The binder covers the strand face of small ribosomal subunit protein bS6 from Chloroflexota, a surface where hydrophobic and aromatic side chains lie among charged and polar ones.

The target's sequence is: MLREYELVTIWNPDLGDEGVANAVERLKTSIQARGGEVTDTNVWGRRKLAYFIKKRAEGHYVVMQLKLDAARAAELESQLNINEDVLRHLLVRTDE

The binder is a nanobody, which starts as: EVQLVESGGGLVQAGGSLRLSCVASGITIEGSPMAWYRQPPGNERDWVATIVDDAAGYADSVKGRFTVSRDNAKNTLYLQMNSLEPEDTATYYCWDLTNRIWGQGTLVTVSS

Predicted structure:
Amino acid sequence: MLREYELVTIWNPDLGDEGVANAVERLKTSIQARGGEVTDTNVWGRRKLAYFIKKRAEGHYVVMQLKLDAARAAELESQLNINEDVLRHLLVRTDE
Amino acid sequence: EVQLVESGGGLVQAGGSLRLSCVASGITIEGSPMAWYRQPPGNERDWVATIVDDAAGYADSVKGRFTVSRDNAKNTLYLQMNSLEPEDTATYYCWDLTNRIWGQGTLVTVSS
Repeated sequence: MLREYELVTIWNPDLGDEGVANAVERLKTSIQARGGEVTDTNVWGRRKLAYFIKKRAEGHYVVMQLKLDAARAAELESQLNINEDVLRHLLVRTDE
Repeated sequence: EVQLVESGGGLVQAGGSLRLSCVASGITIEGSPMAWYRQPPGNERDWVATIVDDAAGYADSVKGRFTVSRDNAKNTLYLQMNSLEPEDTATYYCWDLTNRIWGQGTLVTVSS
């Protein structure tokens, strides 16, 4: 059963705009491969971080709304946790 | 006790403006990603805007018309809604992503 999520990701600034765009497309493909759907994607660009993350003062912010099965969401979390280019992520269920 | 309480909704004519407030108690919103969602009558809840630190993103349907902001000293999230359209009619909800708490909602009705 698909549930609704909001996903905030902050990406390694060294990727640059094109690198982030490519990483976001790979992430969308991965969500779709798990039977999910990305309903909105907002690329906010490079911003100063509120706190240093992995010795970085900046990151590329991307916010997505998506639908995904809860078990597949846990797999997505694991994928993001091991990705060296993801400085931080927050995946939060929004549909109760 | 933790809660988010929205206010500022009401009846407004198309083209008008409203400012919604979401006051938090029992938690501090500073440092937490916050969002506005809305639920049109008889429909599913739709994303409107998200604010992370000082950066914000918006759904295409509201971009350029709505502005999300916050006042950390007042522990309050705002949604300034301009150029309102009948399609903006909905109950608007405040959402704290970190604490995973919804507000009770405030009804906005836009008449043509």

Residues are numbered sequentially along each chain, not by an antibody scheme. Nothing here is measured: all structures and effects on binding are computational predictions. Each mutant is made from, and compared with, the best design so far, called the template. Swaps are always in the binder.

## A56L

Should A56L go into affinity maturation? No; it is predicted to undermine binding, and the template stays. The binder's A56, in CDR2, only grazes the target's W44. Leucine offers more hydrophobic surface to that ring, yet the mutant cannot be placed on the target with confidence. So faint a starting contact does not explain the loss.

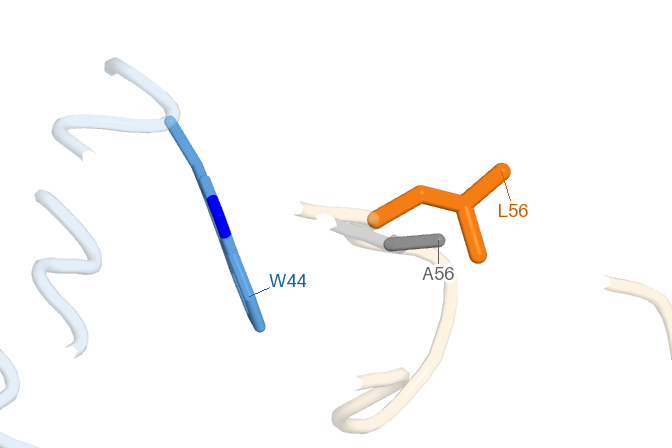
A56L is shown near the target's W44, with the old side chain gray, the new one orange and target residues blue, as in all the close-ups. These views use one predicted model apiece and draw its polar contacts as dashes; the text goes by what most predictions agree on, which may be fewer bonds.

## T50N

How does T50N fare against the template? It is predicted to fare far worse and is dropped. The binder's T50, in CDR2, hydrogen-bonds to the target's E6 and packs against both E6 and W44. The mutant has no reliable pose. Asparagine can also donate a hydrogen bond, but it probably cannot reproduce threonine's compact pairing of a hydroxyl with a methyl group.

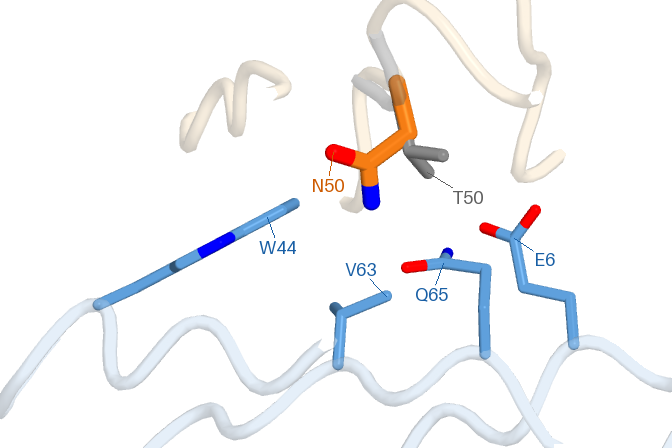
T50N is laid onto the template's pose beside the target's E6, W44, V63 and Q65.

## G57T and R100M

Does the mutant with G57T and R100M bind more tightly than the template? No, less tightly in the prediction, so neither swap is kept. The binder's G57, in CDR2, brushes the target's N42 and W44, while its R100, in CDR3, rests on the target's V92. With both swaps, the placement becomes uncertain. Threonine restricts a backbone that glycine leaves flexible, and methionine removes a charge, but the two effects cannot be separated here.

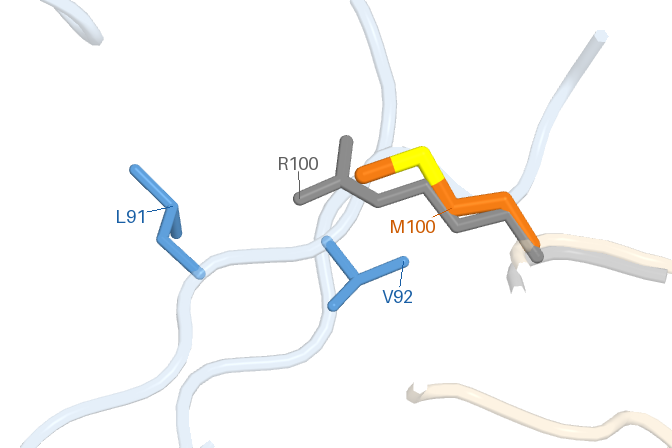
R100M is laid onto the template's pose near the target's L91 and V92.

## N99R

Is the nanobody a worse binder after N99R? No, it is expected to bind about the same, and the template is unchanged. Neither asparagine nor arginine at this CDR3 position makes a steady contact with the target. The added length and charge apparently find no partner.

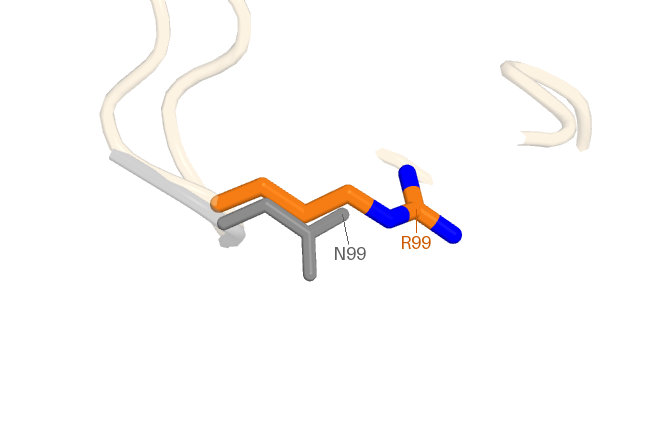
N99R is shown with no target residue close enough to be drawn.

## T50H and R100L

Do T50H and R100L belong in affinity maturation? No; together they are predicted to weaken binding and are left out. In the template, T50 engages the target's E6 and W44, and R100 lies against the target's V92. The mutant finds no dependable pose. A histidine ring may fit poorly where the small threonine sits, which would agree with T50N, although R100L could also contribute.

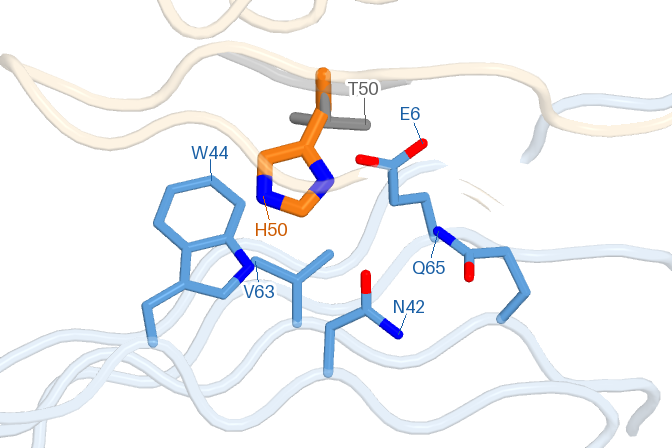
T50H is overlaid on the template's pose among the target's E6, N42, W44, V63 and Q65.

## V52G and T98P

How do V52G and T98P compare with the template? The pair is predicted to fare worse and is discarded. The binder's V52, in CDR2, nestles against the target's V8, W44 and Y61, whereas its T98, in CDR3, just skims the target's L90. How the mutant sits is unclear. Glycine removes the side chain that fills this hydrophobic patch, a plausible cost, but proline may also distort CDR3.

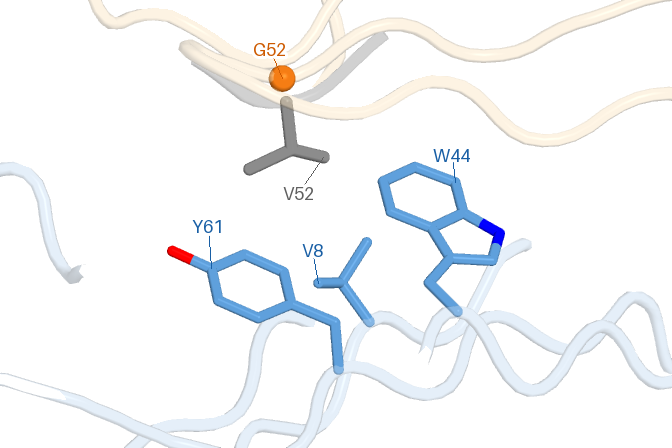
V52G is laid onto the template's pose beside the target's V8, W44 and Y61.

## V52P

Does V52P bind more tightly than the template? No, it is predicted to bind far less tightly, so valine stays. The packing against the target's V8, W44 and Y61 gives way to an unreliable pose, this time from a single swap. Proline is close to valine in size, but its ring constrains the backbone and removes the amide hydrogen. The patch therefore seems to need a particular shape or loop geometry as well as a nonpolar side chain.

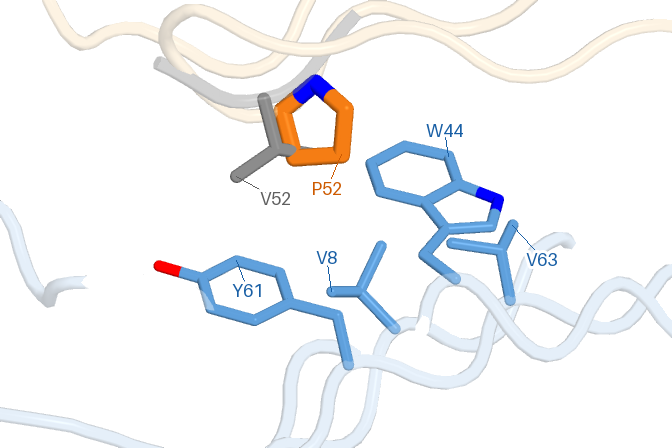
V52P is overlaid on the template's pose near the target's V8, W44, Y61 and V63.

## A55H

Does A55H make a worse binder than the template? No, it is predicted to bind better, and this mutant becomes the template. The binder's A55, in CDR2, packs against the target's W44 and R47. Histidine keeps those contacts, reaches the target's Y61 and hydrogen-bonds to the backbone of the target's K48. Its ring offers both a flat packing surface and polar nitrogens, which probably suits a site where aromatic side chains lie beside an accessible backbone.

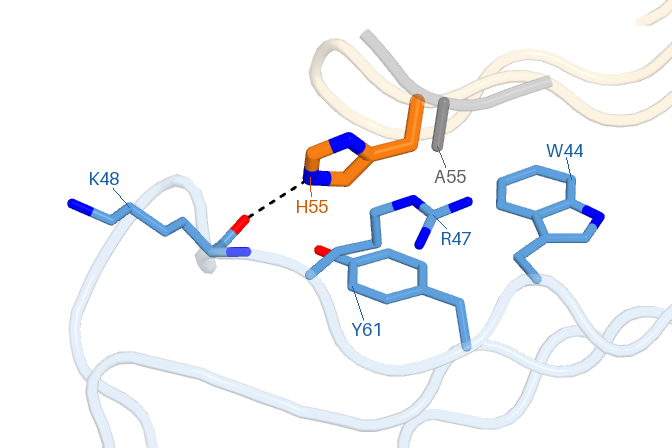
A55H is shown with the target's W44, R47, K48 and Y61.

## H55E and A56V

Should H55E and A56V be taken into affinity maturation? No; they are predicted to undermine binding severely, and both are dropped. The mutant has no trustworthy pose. Glutamate might seem a good match for the target's R47 and K48, but it lacks the ring that packs against the target's W44 and Y61, and the template's bond is to K48's backbone rather than its charge. A56V, at the light contact with W44, may share responsibility.

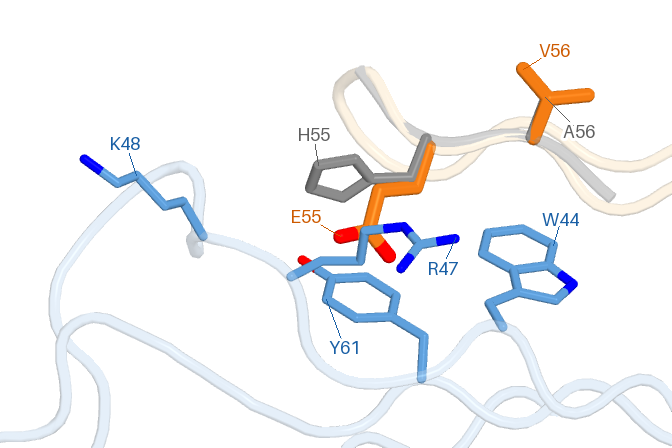
H55E and A56V are laid onto the template's pose near the target's W44, R47, K48 and Y61.

## G57L and L97T

How does the mutant with G57L and L97T fare? Far worse than the template, by prediction, so it is set aside. The binder's G57 lies lightly against the target's N42 and W44, and its L97, in CDR3, packs against the target's E6 and L90. No convincing placement emerges for the mutant. Threonine shortens a hydrophobic contact and makes it more polar, while leucine adds bulk where there was no side chain. Either could be costly.

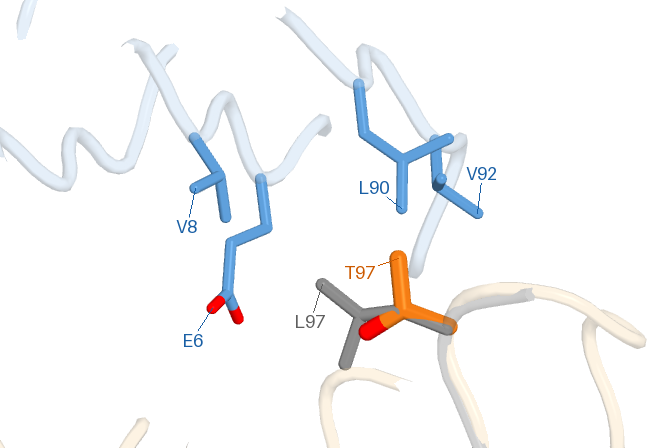
L97T is overlaid on the template's pose beside the target's E6, V8, L90 and V92.

## V52L and H55G

Do V52L and H55G give tighter binding than the template? No, the predicted binding is far weaker, and neither is kept. These positions share the target's W44 and Y61 as partners, and changing both leaves the pose in doubt. Glycine gives up histidine's packing and its side-chain capacity to bond to the backbone of the target's K48. Leucine may overfill valine's place, though it is not tested alone.

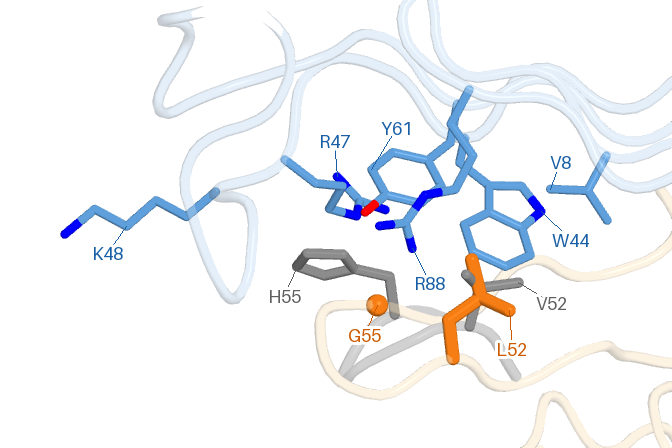
V52L and H55G are shown with the target's V8, W44, R47, K48, Y61 and R88.

## P33T and Y58T

Is the nanobody a worse binder after P33T and Y58T? No, it is predicted to bind better, and both swaps enter the template. In CDR1, T33 packs against the target's L90 just as proline did. In CDR2, the backbone hydrogen bond from position 58 to the target's N42 fades to a light touch. Elsewhere, the binder's framework R45 gains a hydrogen bond to the backbone of the target's T94. The binder may be settling a little differently, but the local contacts do not explain the gain, and neither swap can be credited alone.

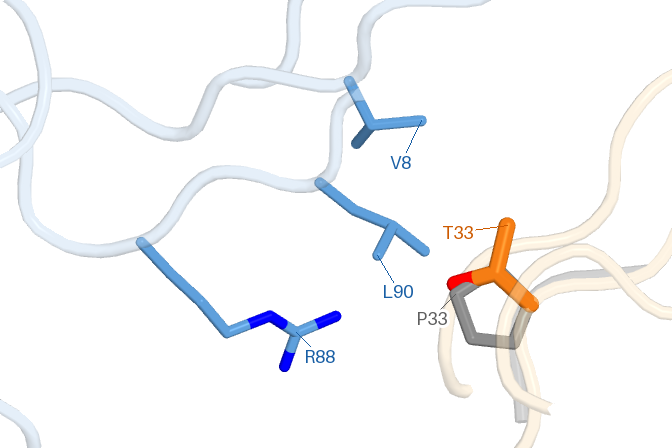
P33T is shown near the target's V8, R88 and L90.

## L97V and R100Y

Are L97V and R100Y worth taking into affinity maturation? No; they are predicted to harm binding greatly, so the template holds. Its L97 now packs against the target's E6, and its R100 against the target's V92. The mutant cannot be positioned reliably. Valine, like threonine, is short and branches close to the backbone, so it may fail to reach the strands. The effect of tyrosine cannot be separated from that.

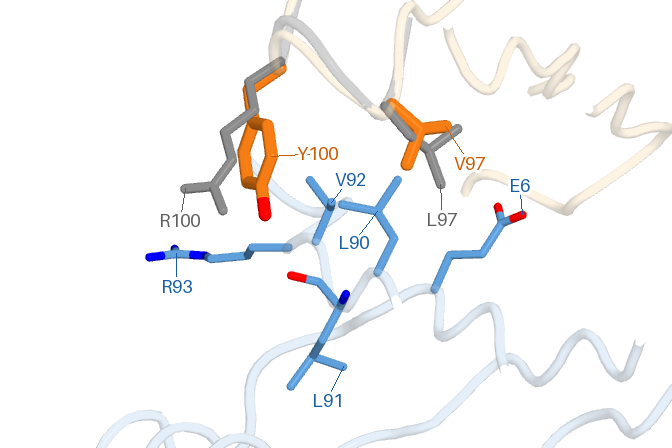
L97V and R100Y are laid onto the template's pose near the target's E6, L90, L91, V92 and R93.

## D53L

How does D53L measure up to the template? It is predicted to fare far worse, and aspartate stays. The binder's D53, in CDR2, packs against the target's A50, hydrogen-bonds to its Y61 and, in this template, forms a salt bridge with its R88. Leucine has a similar branched outline but can make neither polar interaction, and the mutant has no credible pose. The carboxylate is very likely what this site needs.

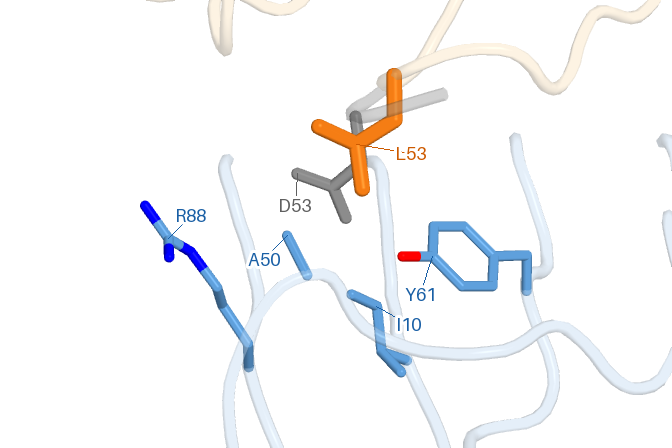
D53L is shown with the target's I10, A50, Y61 and R88.

## A56F and L97M

Does the mutant with A56F and L97M bind more tightly than the template? Yes, the prediction is tighter binding, and it becomes the template. The binder's F56 only grazes the target's W44, as alanine did. Its M97, however, extends leucine's contact with the target's E6 to V8, L90 and V92. A long, flexible side chain plausibly spreads better over this hydrophobic surface. The contacts point to methionine, although no mutant isolates it. Phenylalanine's acceptance also suggests that size alone does not explain A56L.

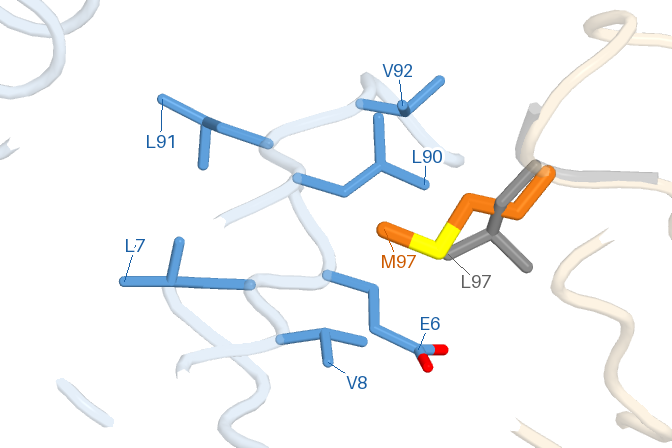
L97M is shown among the target's E6, L7, V8, L90, L91 and V92.

## D53E and R100Y

Do D53E and R100Y make a worse binder than the template? Yes, it is predicted to bind worse, and neither is adopted. The binder's E53 retains the packing on the target's A50, the hydrogen bond to Y61 and the salt bridge with R88. Its Y100 still rests on the target's V92. The contacts therefore do not account for the loss. Glutamate's extra length might strain the fit, or arginine's charge might be missed.

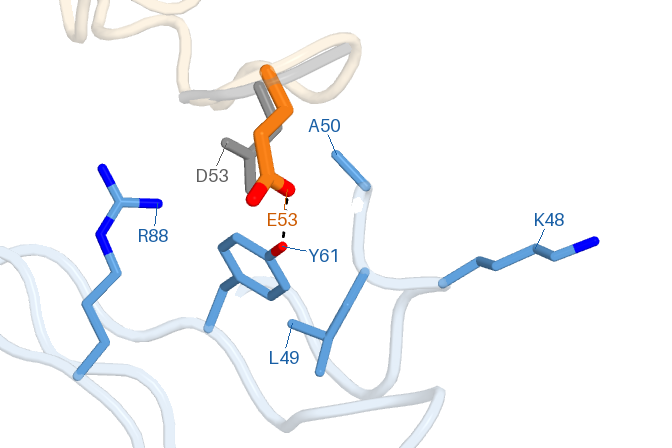
D53E is shown with the target's K48, L49, A50, Y61 and R88.

## What the target wants

The best design carries P33T, A55H, A56F, Y58T and L97M. It is predicted to bind far better than the start, and its interface is modelled with confidence.

Its sequence is: EVQLVESGGGLVQAGGSLRLSCVASGITIEGSTMAWYRQPPGNERDWVATIVDDHFGTADSVKGRFTVSRDNAKNTLYLQMNSLEPEDTATYYCWDMTNRIWGQGTLVTVSS

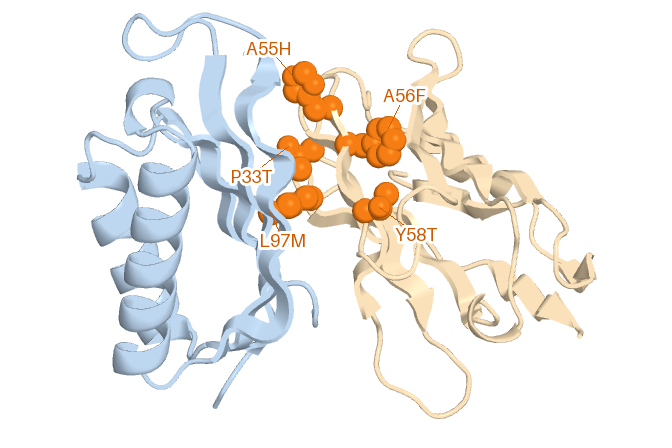
The final complex shows the target in pale blue, the binder in pale orange and the side chains that differ from the start as orange spheres.

In CDR2, the predictions favor a small hydroxyl-bearing threonine at 50 for the target's E6, and valine at 52 for its V8, W44 and Y61. They favor aspartate at 53 for the target's Y61 and R88, and histidine at 55, whose ring packs against the target's W44, R47 and Y61 while bonding to the backbone of K48.

In CDR3, they favor a long, flexible hydrophobic side chain at 97, spanning the target's E6, V8, L90 and V92, with the caveat that methionine arrives together with F56. The paired T33 and T58 are also favored: T33 meets the target's L90, and in the final model T58 makes the backbone hydrogen bond to the target's N42.

The binder's Y37, R45, W47, W95 and W102 support the interface but are never swapped. Nor is its E44, which sits near the like charge of the target's E4.

The clearest things to avoid, each predicted from a single swap, are asparagine at 50, proline at 52, and leucine at 53 or 56. Replacing H55, G57 or R100, or shortening 97, is also disfavored, though only in paired swaps. At 99, which makes no steady contact with the target, arginine brings no predicted gain.